Mutations in a minibinder against a bacterial NERD domain-containing protein

The target was a bacterial NERD domain-containing protein, possibly a single domain of it.

Target sequence: MVAKAKSPKIKETDLFPPVRDYLEKNGYTVRSEVRNCDIVAVKDSDVIVVELKTGMNVSLLIQATDRQRITDSVYVAIPDPPGRKGAHWRGIKRVLRQLELGLILVTFSPRRTIVSVAFDPLPYRRTKRSKRRGAVIQEVADRSADYNTGGSTRTPLVTAYRENAIYIACCLAEMGPSSPKALRAVGAGAKTTSILSSNFYGWFQRVARACYQVTESGRAETARFPEIHAQALDALKSCDGST

Starting binder: STVEKFIRELRRIVRQAPDFDNIRIRVYRLDDDDDGGVKIRVILELNDDDDDDDDKIPLDLPGELFDEDDDNFPAVIRLFKKLLGVDPDDDDDQ

The two are predicted to dock like this:
Amino acid sequence: MVAKAKSPKIKETDLFPPVRDYLEKNGYTVRSEVRNCDIVAVKDSDVIVVELKTGMNVSLLIQATDRQRITDSVYVAIPDPPGRKGAHWRGIKRVLRQLELGLILVTFSPRRTIVSVAFDPLPYRRTKRSKRRGAVIQEVADRSADYNTGGSTRTPLVTAYRENAIYIACCLAEMGPSSPKALRAVGAGAKTTSILSSNFYGWFQRVARACYQVTESGRAETARFPEIHAQALDALKSCDGST
Amino acid sequence: STVEKFIRELRRIVRQAPDFDNIRIRVYRLDDDDDGGVKIRVILELNDDDDDDDDKIPLDLPGELFDEDDDNFPAVIRLFKKLLGVDPDDDDDQ
Repeated sequence: MVAKAKSPKIKETDLFPPVRDYLEKNGYTVRSEVRNCDIVAVKDSDVIVVELKTGMNVSLLIQATDRQRITDSVYVAIPDPPGRKGAHWRGIKRVLRQLELGLILVTFSPRRTIVSVAFDPLPYRRTKRSKRRGAVIQEVADRSADYNTGGSTRTPLVTAYRENAIYIACCLAEMGPSSPKALRAVGAGAKTTSILSSNFYGWFQRVARACYQVTESGRAETARFPEIHAQALDALKSCDGST
Repeated sequence: STVEKFIRELRRIVRQAPDFDNIRIRVYRLDDDDDGGVKIRVILELNDDDDDDDDKIPLDLPGELFDEDDDNFPAVIRLFKKLLGVDPDDDDDQ
């Protein structure tokens, strides 16, 4: 149980010989780059590329997907993780499958090194989710709005959700108690009802069925975002124009 | 900045993506001095709505990817196009 408390850390160069040997045993002629991180293996008309890394990271994914410009048969090879966690490990495999990458695992043991192919690169078939597509797209699209409030470290960006919540607070500050329908009419967006009911920041108060008002804290927060407040005022003027 | 360009391009990719395969995307801009050199964290949520905490996969984009190196930025964009099912060779913007 406590057998490997002080084992040496596996280096990327440790992955090359066992993966090369595995490929050669399967009839491939192995060519390597000057750096031992990349493998090109050829058998007849088959070309396989293997990218070698000690762990899953964005650098590996970028390198592997860039190799897909050369061949469909691209694998990532990593050491077999000792503490396989269900959801996290499943998520990693899902990302690799969505990128149409194969996975090779290298298991180092005192007796021998074992190379296994977890899966081959295959076309990924996407499932339609029309109910949720709009929500995901809107949230990312609004993320580009530039309302970083802090120069201090670890301050999160203003998300599309938070920006929409601020806009709703601004509208309520000007309109008084209002319904989600009235707020959507002035541009509050499709998430208005859920933002009001979830009340994640404590800026809203339900005063009757389908009727919300801004709280004291919500009103204070609108003062920190004058540009969003101006957008709300412009929208109210446009809707209030009777002609 | 190169970070703002990335966020703008990611938004374009998301608009072009086919129906999602139960993926939610959250983007955080970080101070790379305090976060180990990471400038952008993209959180992928790969399951629909059952267990939010179990299937969140962070993709941490270090500041080096946003230097003026041409190879880094196009490669990052290709990664996200592939991940989201957008044709990487479709260069015509609408």

All structures and binding outcomes described here were predicted by computation, and none was measured.

(1) Changing the binder's Ile25 to Tyr, Leu46 to Glu, Asn47 to Thr and Ile57 to Ser gave a predicted loss against the starting design. Leu46 and Ile57, on the second and third strands, had rested against a target helix at Gly91, Arg94 and Val95. In the shifted pose, Glu46 formed a salt bridge with target Arg94 and Ser57 a hydrogen bond with target Arg90, but these polar contacts apparently did not make up for the lost hydrophobic packing.

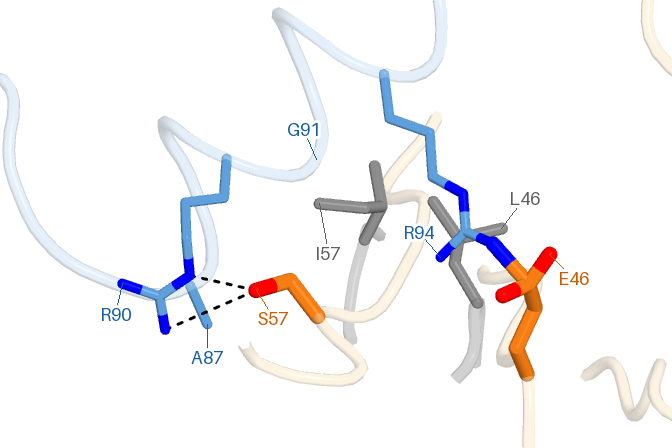
Ile57 to Ser and Leu46 to Glu beside target Ala87, Arg90, Gly91 and Arg94, with old side chains gray, new ones orange and target residues blue. Each close-up shows one of several predicted models, with close polar atoms joined by dashes; some don't hold up in repeat predictions, and the text doesn't count them.

(2) A binder carrying Arg15 to Tyr, Phe20 to Met, Leu65 to Gln and Leu84 to Asp scored below the running best, still the starting design. Loop residue Leu65 had lain against target Ile62, whereas polar Gln65 found no lasting partner. The other mutated sites had little or no contact. The pose moved, and binder Leu46, Ile57 and Leu61 each lost packing, which may explain the decline.

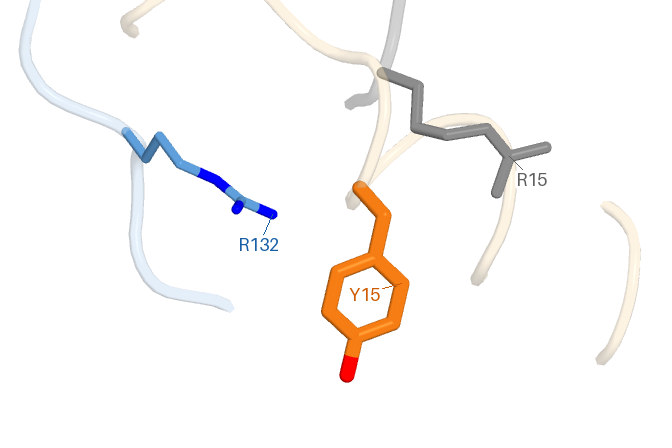
Arg15 to Tyr, shown with target Arg132.

(3) Pro18 to Lys, Asp21 to Val, Arg29 to Val and Leu84 to Gln together produced a large predicted loss, with no reliable pose. Loop residue Asp21 had hydrogen-bonded to target Tyr124, which a valine side chain cannot do. Lys18 also introduced positive charge where proline had grazed target Arg126 and Arg133. Either could have contributed.

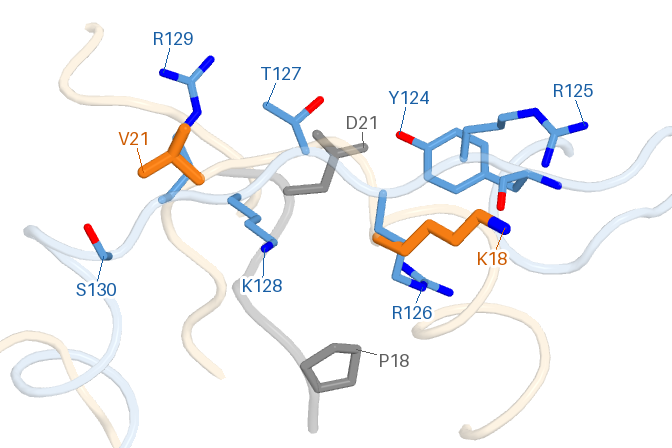
Asp21 to Val and Pro18 to Lys beside target residues Tyr124 through Ser130.

(4) With Ile25 to Val, Tyr28 to Asp, Leu59 to Thr and Leu84 to Asp, the binder was predicted to bind worse. Leu59, on the third strand, had covered target Val58, while the smaller, more polar threonine only brushed target His88. The binder repositioned and made new contacts, including Asp28 against target Val140, but its Leu46 and Leu61 left target Arg94 and Val58, respectively.

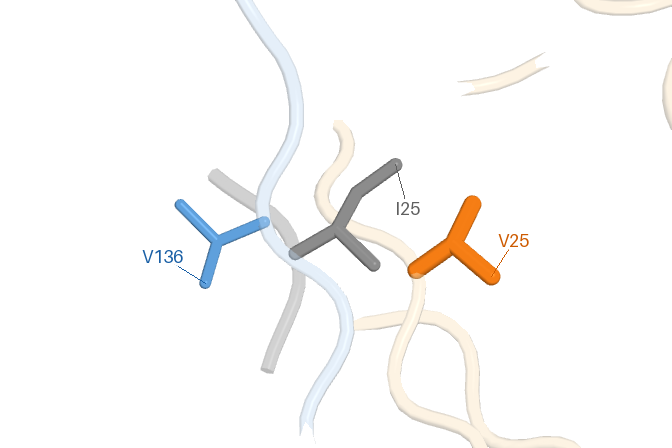
Ile25 to Val, shown with target Val136.

(5) The step combining Ala17 to Met, Arg24 to Asp, Arg78 to Ile and Leu83 to Asp scored far below the running best and could not be placed confidently. On the binder's second helix, Arg78 had formed a salt bridge with target Asp66, and Leu83 had sat against target Val95 and Leu99. Isoleucine cannot make that bridge, and aspartate is costly to bury against hydrophobic side chains.

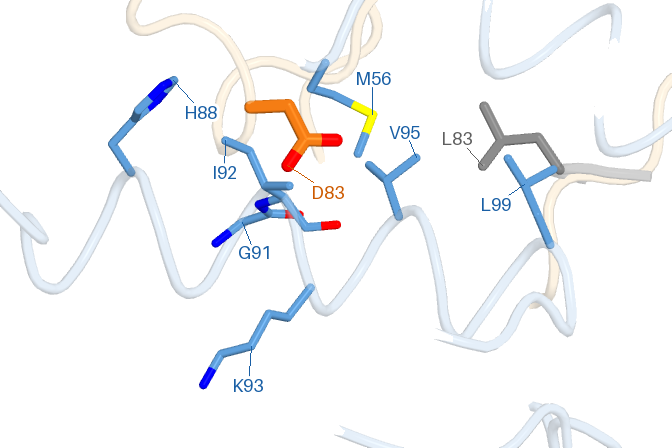
Leu83 to Asp among target residues including Ile92, Val95 and Leu99.

(6) Arg11 to Ser, Ile23 to Leu, Arg24 to Gly and Ile57 to Thr left predicted binding essentially unchanged and were not adopted. The first three sites had been peripheral at most. Although the pose shifted, Thr57 kept isoleucine's packing on target Gly91 and Val95 and added a hydrogen bond to the Gly91 backbone. Its methyl group may have preserved what serine lost in step 1.

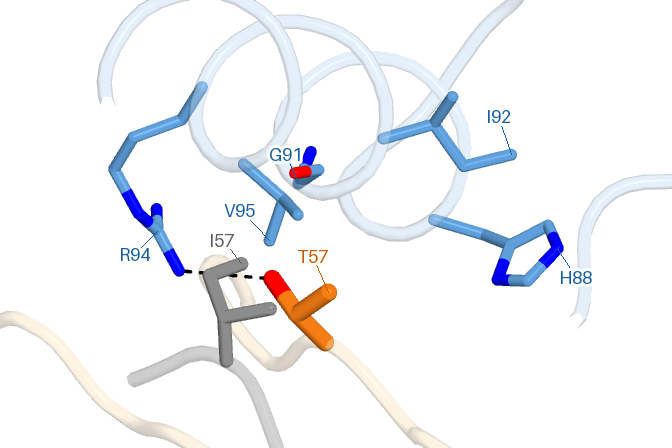
Ile57 to Thr beside target His88, Gly91, Ile92, Arg94 and Val95.

(7) Mutating Asp19 to Ser, Asp31 to Gln, Asp60 to Asn and Leu79 to Glu brought a large predicted loss and no dependable pose. Leu79, on the second helix, had nestled among target Leu61, Ile62 and Leu99, a poor environment for a carboxylate. Ser19 also removed the charge behind a salt bridge to target Arg133, so the loss had more than one plausible source.

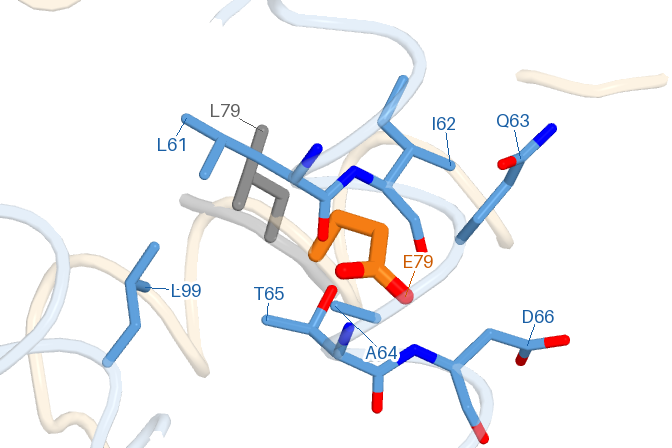
Leu79 to Glu among target residues including Leu61, Ile62 and Leu99.

(8) The variant with Asp19 to Phe, Val27 to Lys, Leu59 to Ala and Ala75 to Val was predicted to bind far worse, and its placement was unresolved. Phe19 could not replace the salt bridge to target Arg133, and Ala59 offered much less surface to target Val58. Val27 had no stable target contact, but lysine in that strand might have disturbed the binder's fold.

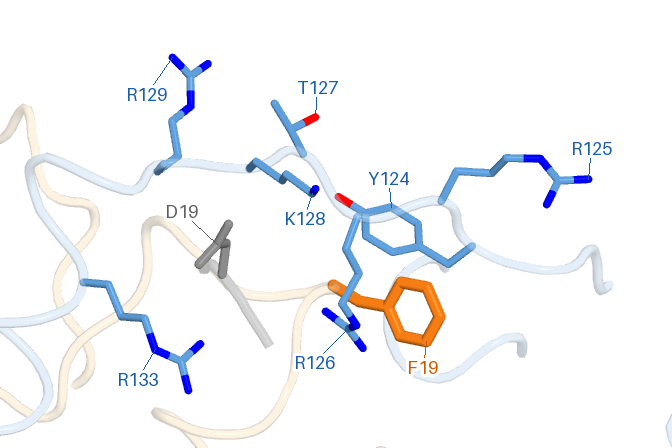
Asp19 to Phe beside target residues Tyr124 through Arg129, and Arg133.

(9) Asp54 to Ile, Lys56 to Val, Ile57 to Leu and Leu84 to Phe gave a large predicted gain, and all were carried forward in the new running best. In an adjusted pose, Leu57 retained target Gly91 and Val95 and also reached Met56 and Ile92. Positions 54 and 56 had contributed little before. Now Ile54 made a backbone hydrogen bond to target Arg90, while Val56 lay against target Ala87 and bonded to it backbone to backbone. Phe84, like leucine, only grazed target Arg126. A closer fit along the third strand probably accounted for the gain, though no mutation was tested alone.

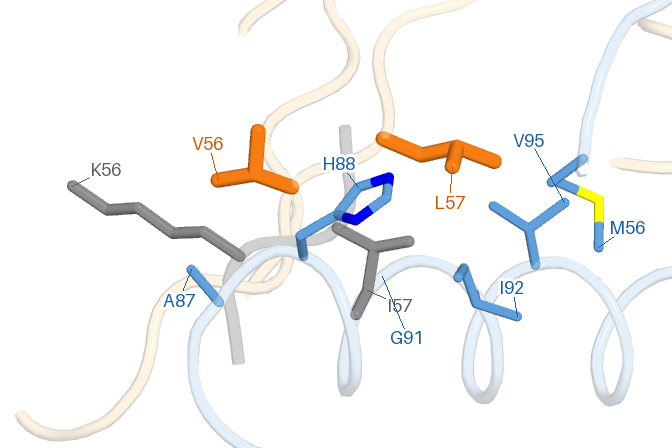
Ile57 to Leu and Lys56 to Val beside target Met56, Ala87, Gly91, Ile92 and Val95.

(10) Introducing Gln16 to Lys, Arg24 to Glu, Leu44 to Phe and Leu83 to Ile yielded a binder that scored far below the running best. Ile83 kept target Val95 and Leu99 but lost leucine's packing and backbone hydrogen bond with target Gln98, perhaps because β-branched isoleucine fits this helical site differently. The pose changed, and binder Leu57 left target Met56. Glu24 gained a salt bridge to target Arg162, which did not offset the predicted loss.

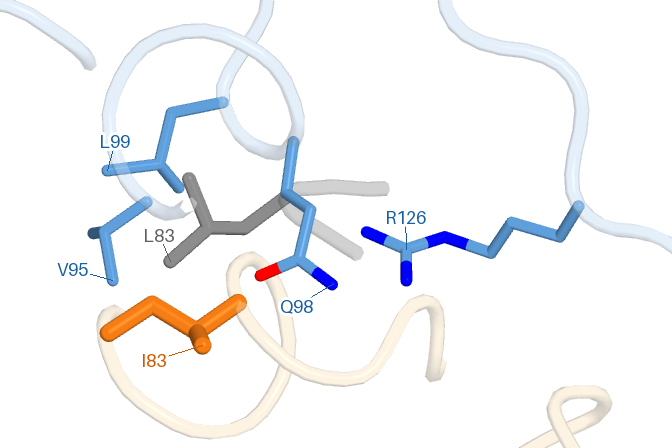
Leu83 to Ile beside target Val95, Gln98, Leu99 and Arg126.

(11) A large predicted loss followed Val14 to Glu, Arg41 to Glu, Asp55 to Trp and Val56 to Leu. Asp55 had formed salt bridges with target Arg90 and Arg94, whereas uncharged tryptophan merely leaned on target Ala87 and Arg90. Leu56 lost valine's hold on Ala87, and the displaced binder also gave up the hydrogen bond from Ile54. Much of the strand arrangement from step 9 was thus undone.

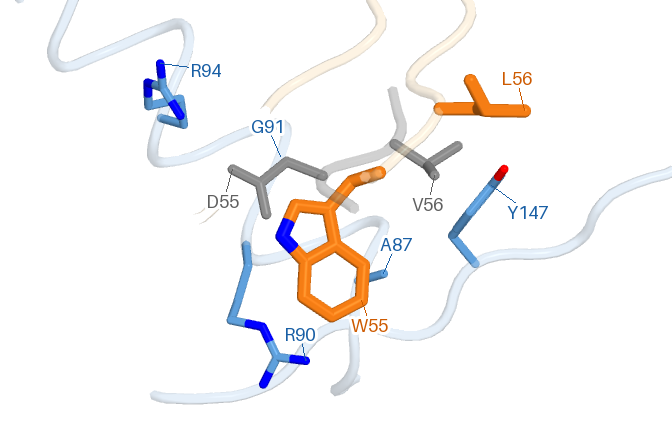
Asp55 to Trp and Val56 to Leu near target Ala87, Arg90, Gly91 and Arg94.

(12) The binder with Asp33 to Asn, Asp53 to Glu, Asn72 to Met and Gln94 to Asn scored above the running best and replaced it. Loop residue Glu53 kept aspartate's packing and salt bridge with target Arg90. Met72, on the second helix, newly brushed target Ile62, and the other two sites remained without lasting contacts. The pose shifted, but the contacts did not clearly explain the predicted gain.

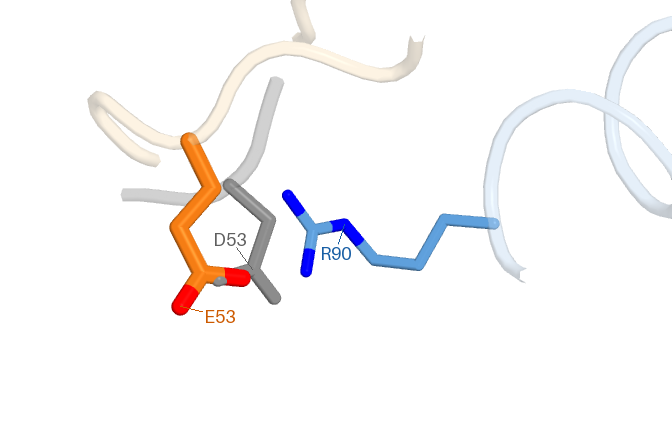
Asp53 to Glu beside target Arg90.

(13) After Tyr28 to Ile, Glu53 to Ala, Leu59 to Ser and Val76 to Phe, the design was predicted to bind far worse. Ala53 forfeited the salt bridge to target Arg90, and binder Ile54 and Asp55 also lost interactions with that arginine in the new pose. Ile28 left target Ala145, and Ser59 exchanged target Asn57 and Leu61 for His88. Phe76 added packing on target Val58 and Ile62, apparently too little to compensate.

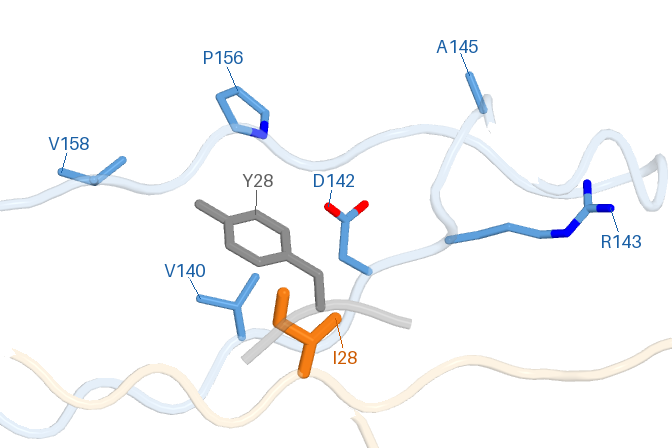
Tyr28 to Ile near target residues including Val140, Asp142 and Ala145.

(14) Arg11 to Leu, Asn22 to Phe, Arg24 to Asn and Asp52 to Glu resulted in a large predicted loss, leaving no trustworthy pose. Arg11 and Asn22 had only skimmed target Gln138 and Arg132, respectively, and the other sites had no persistent partners. The earlier contacts therefore did not account for this result.

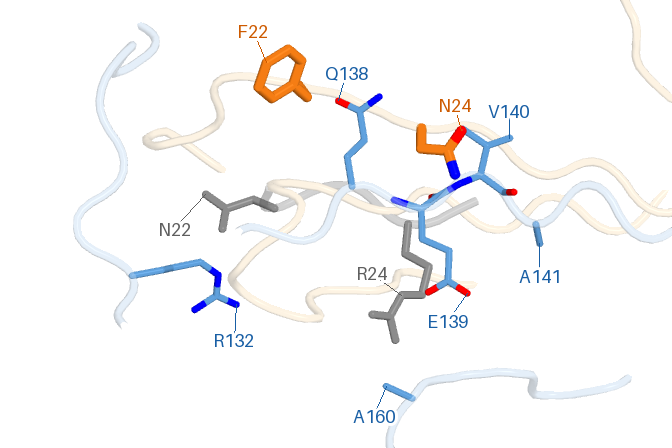
Arg24 to Asn and Asn22 to Phe near target residues including Arg132, Gln138 and Val140.

(15) Val14 to Leu, Asn22 to Gln, Glu45 to Ala and Leu57 to Gly put the score far below that of the running best, with no credible placement. Glycine removed the side chain that had spanned target Met56, Gly91, Ile92 and Val95, and could also have loosened the strand. This was the likeliest cause, since the other sites had made little or no contact.

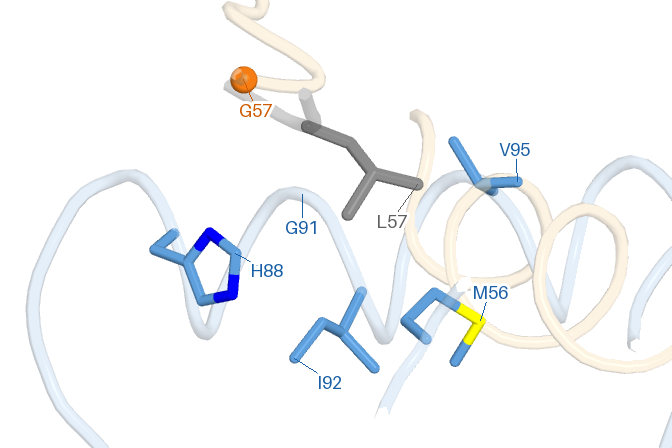
Leu57 to Gly beside target Met56, His88, Gly91, Ile92 and Val95.

The best design overall came from step 12 and carried the mutations of steps 9 and 12. It had a confidently modelled interface and was predicted to bind far better than the starting design.

Final binder: STVEKFIRELRRIVRQAPDFDNIRIRVYRLDDNDDGGVKIRVILELNDDDDDEIDVLPLDLPGELFDEDDDMFPAVIRLFKKLFGVDPDDDDDN

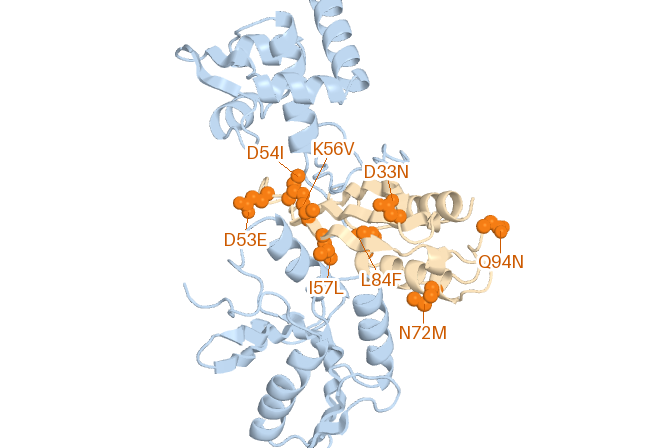
The final complex, with the target pale blue, the binder pale orange and side chains that differ from the start as orange spheres.

For this target, the predictions favor hydrophobic packing bordered by acidic side chains, although mutations were always made in groups and individual roles are inferred. The favored binder has leucine at 57 against target Met56, Gly91, Ile92 and Val95. Further leucines at binder positions 59, 61, 79 and 83 cover the surface formed by target Val58, Leu61, Ile62, Val95 and Leu99, and binder Leu46 rests on target Arg94. Carboxylates at binder positions 53 and 55 suit target Arg90 and, for 55, Arg94. Between and beside them, binder Ile54 and Val56 supply backbone hydrogen bonds to target Arg90 and Ala87.

The predictions argue against shrinking binder position 57 to serine or glycine, placing small residues at 59, putting acidic residues at 46, 79 or 83, and removing the charge at 53 or 55. Even isoleucine at 83 and leucine at 56 accompanied large predicted losses, so shape appears to matter alongside hydrophobicity. New contacts elsewhere are best pursued while keeping this central packing intact.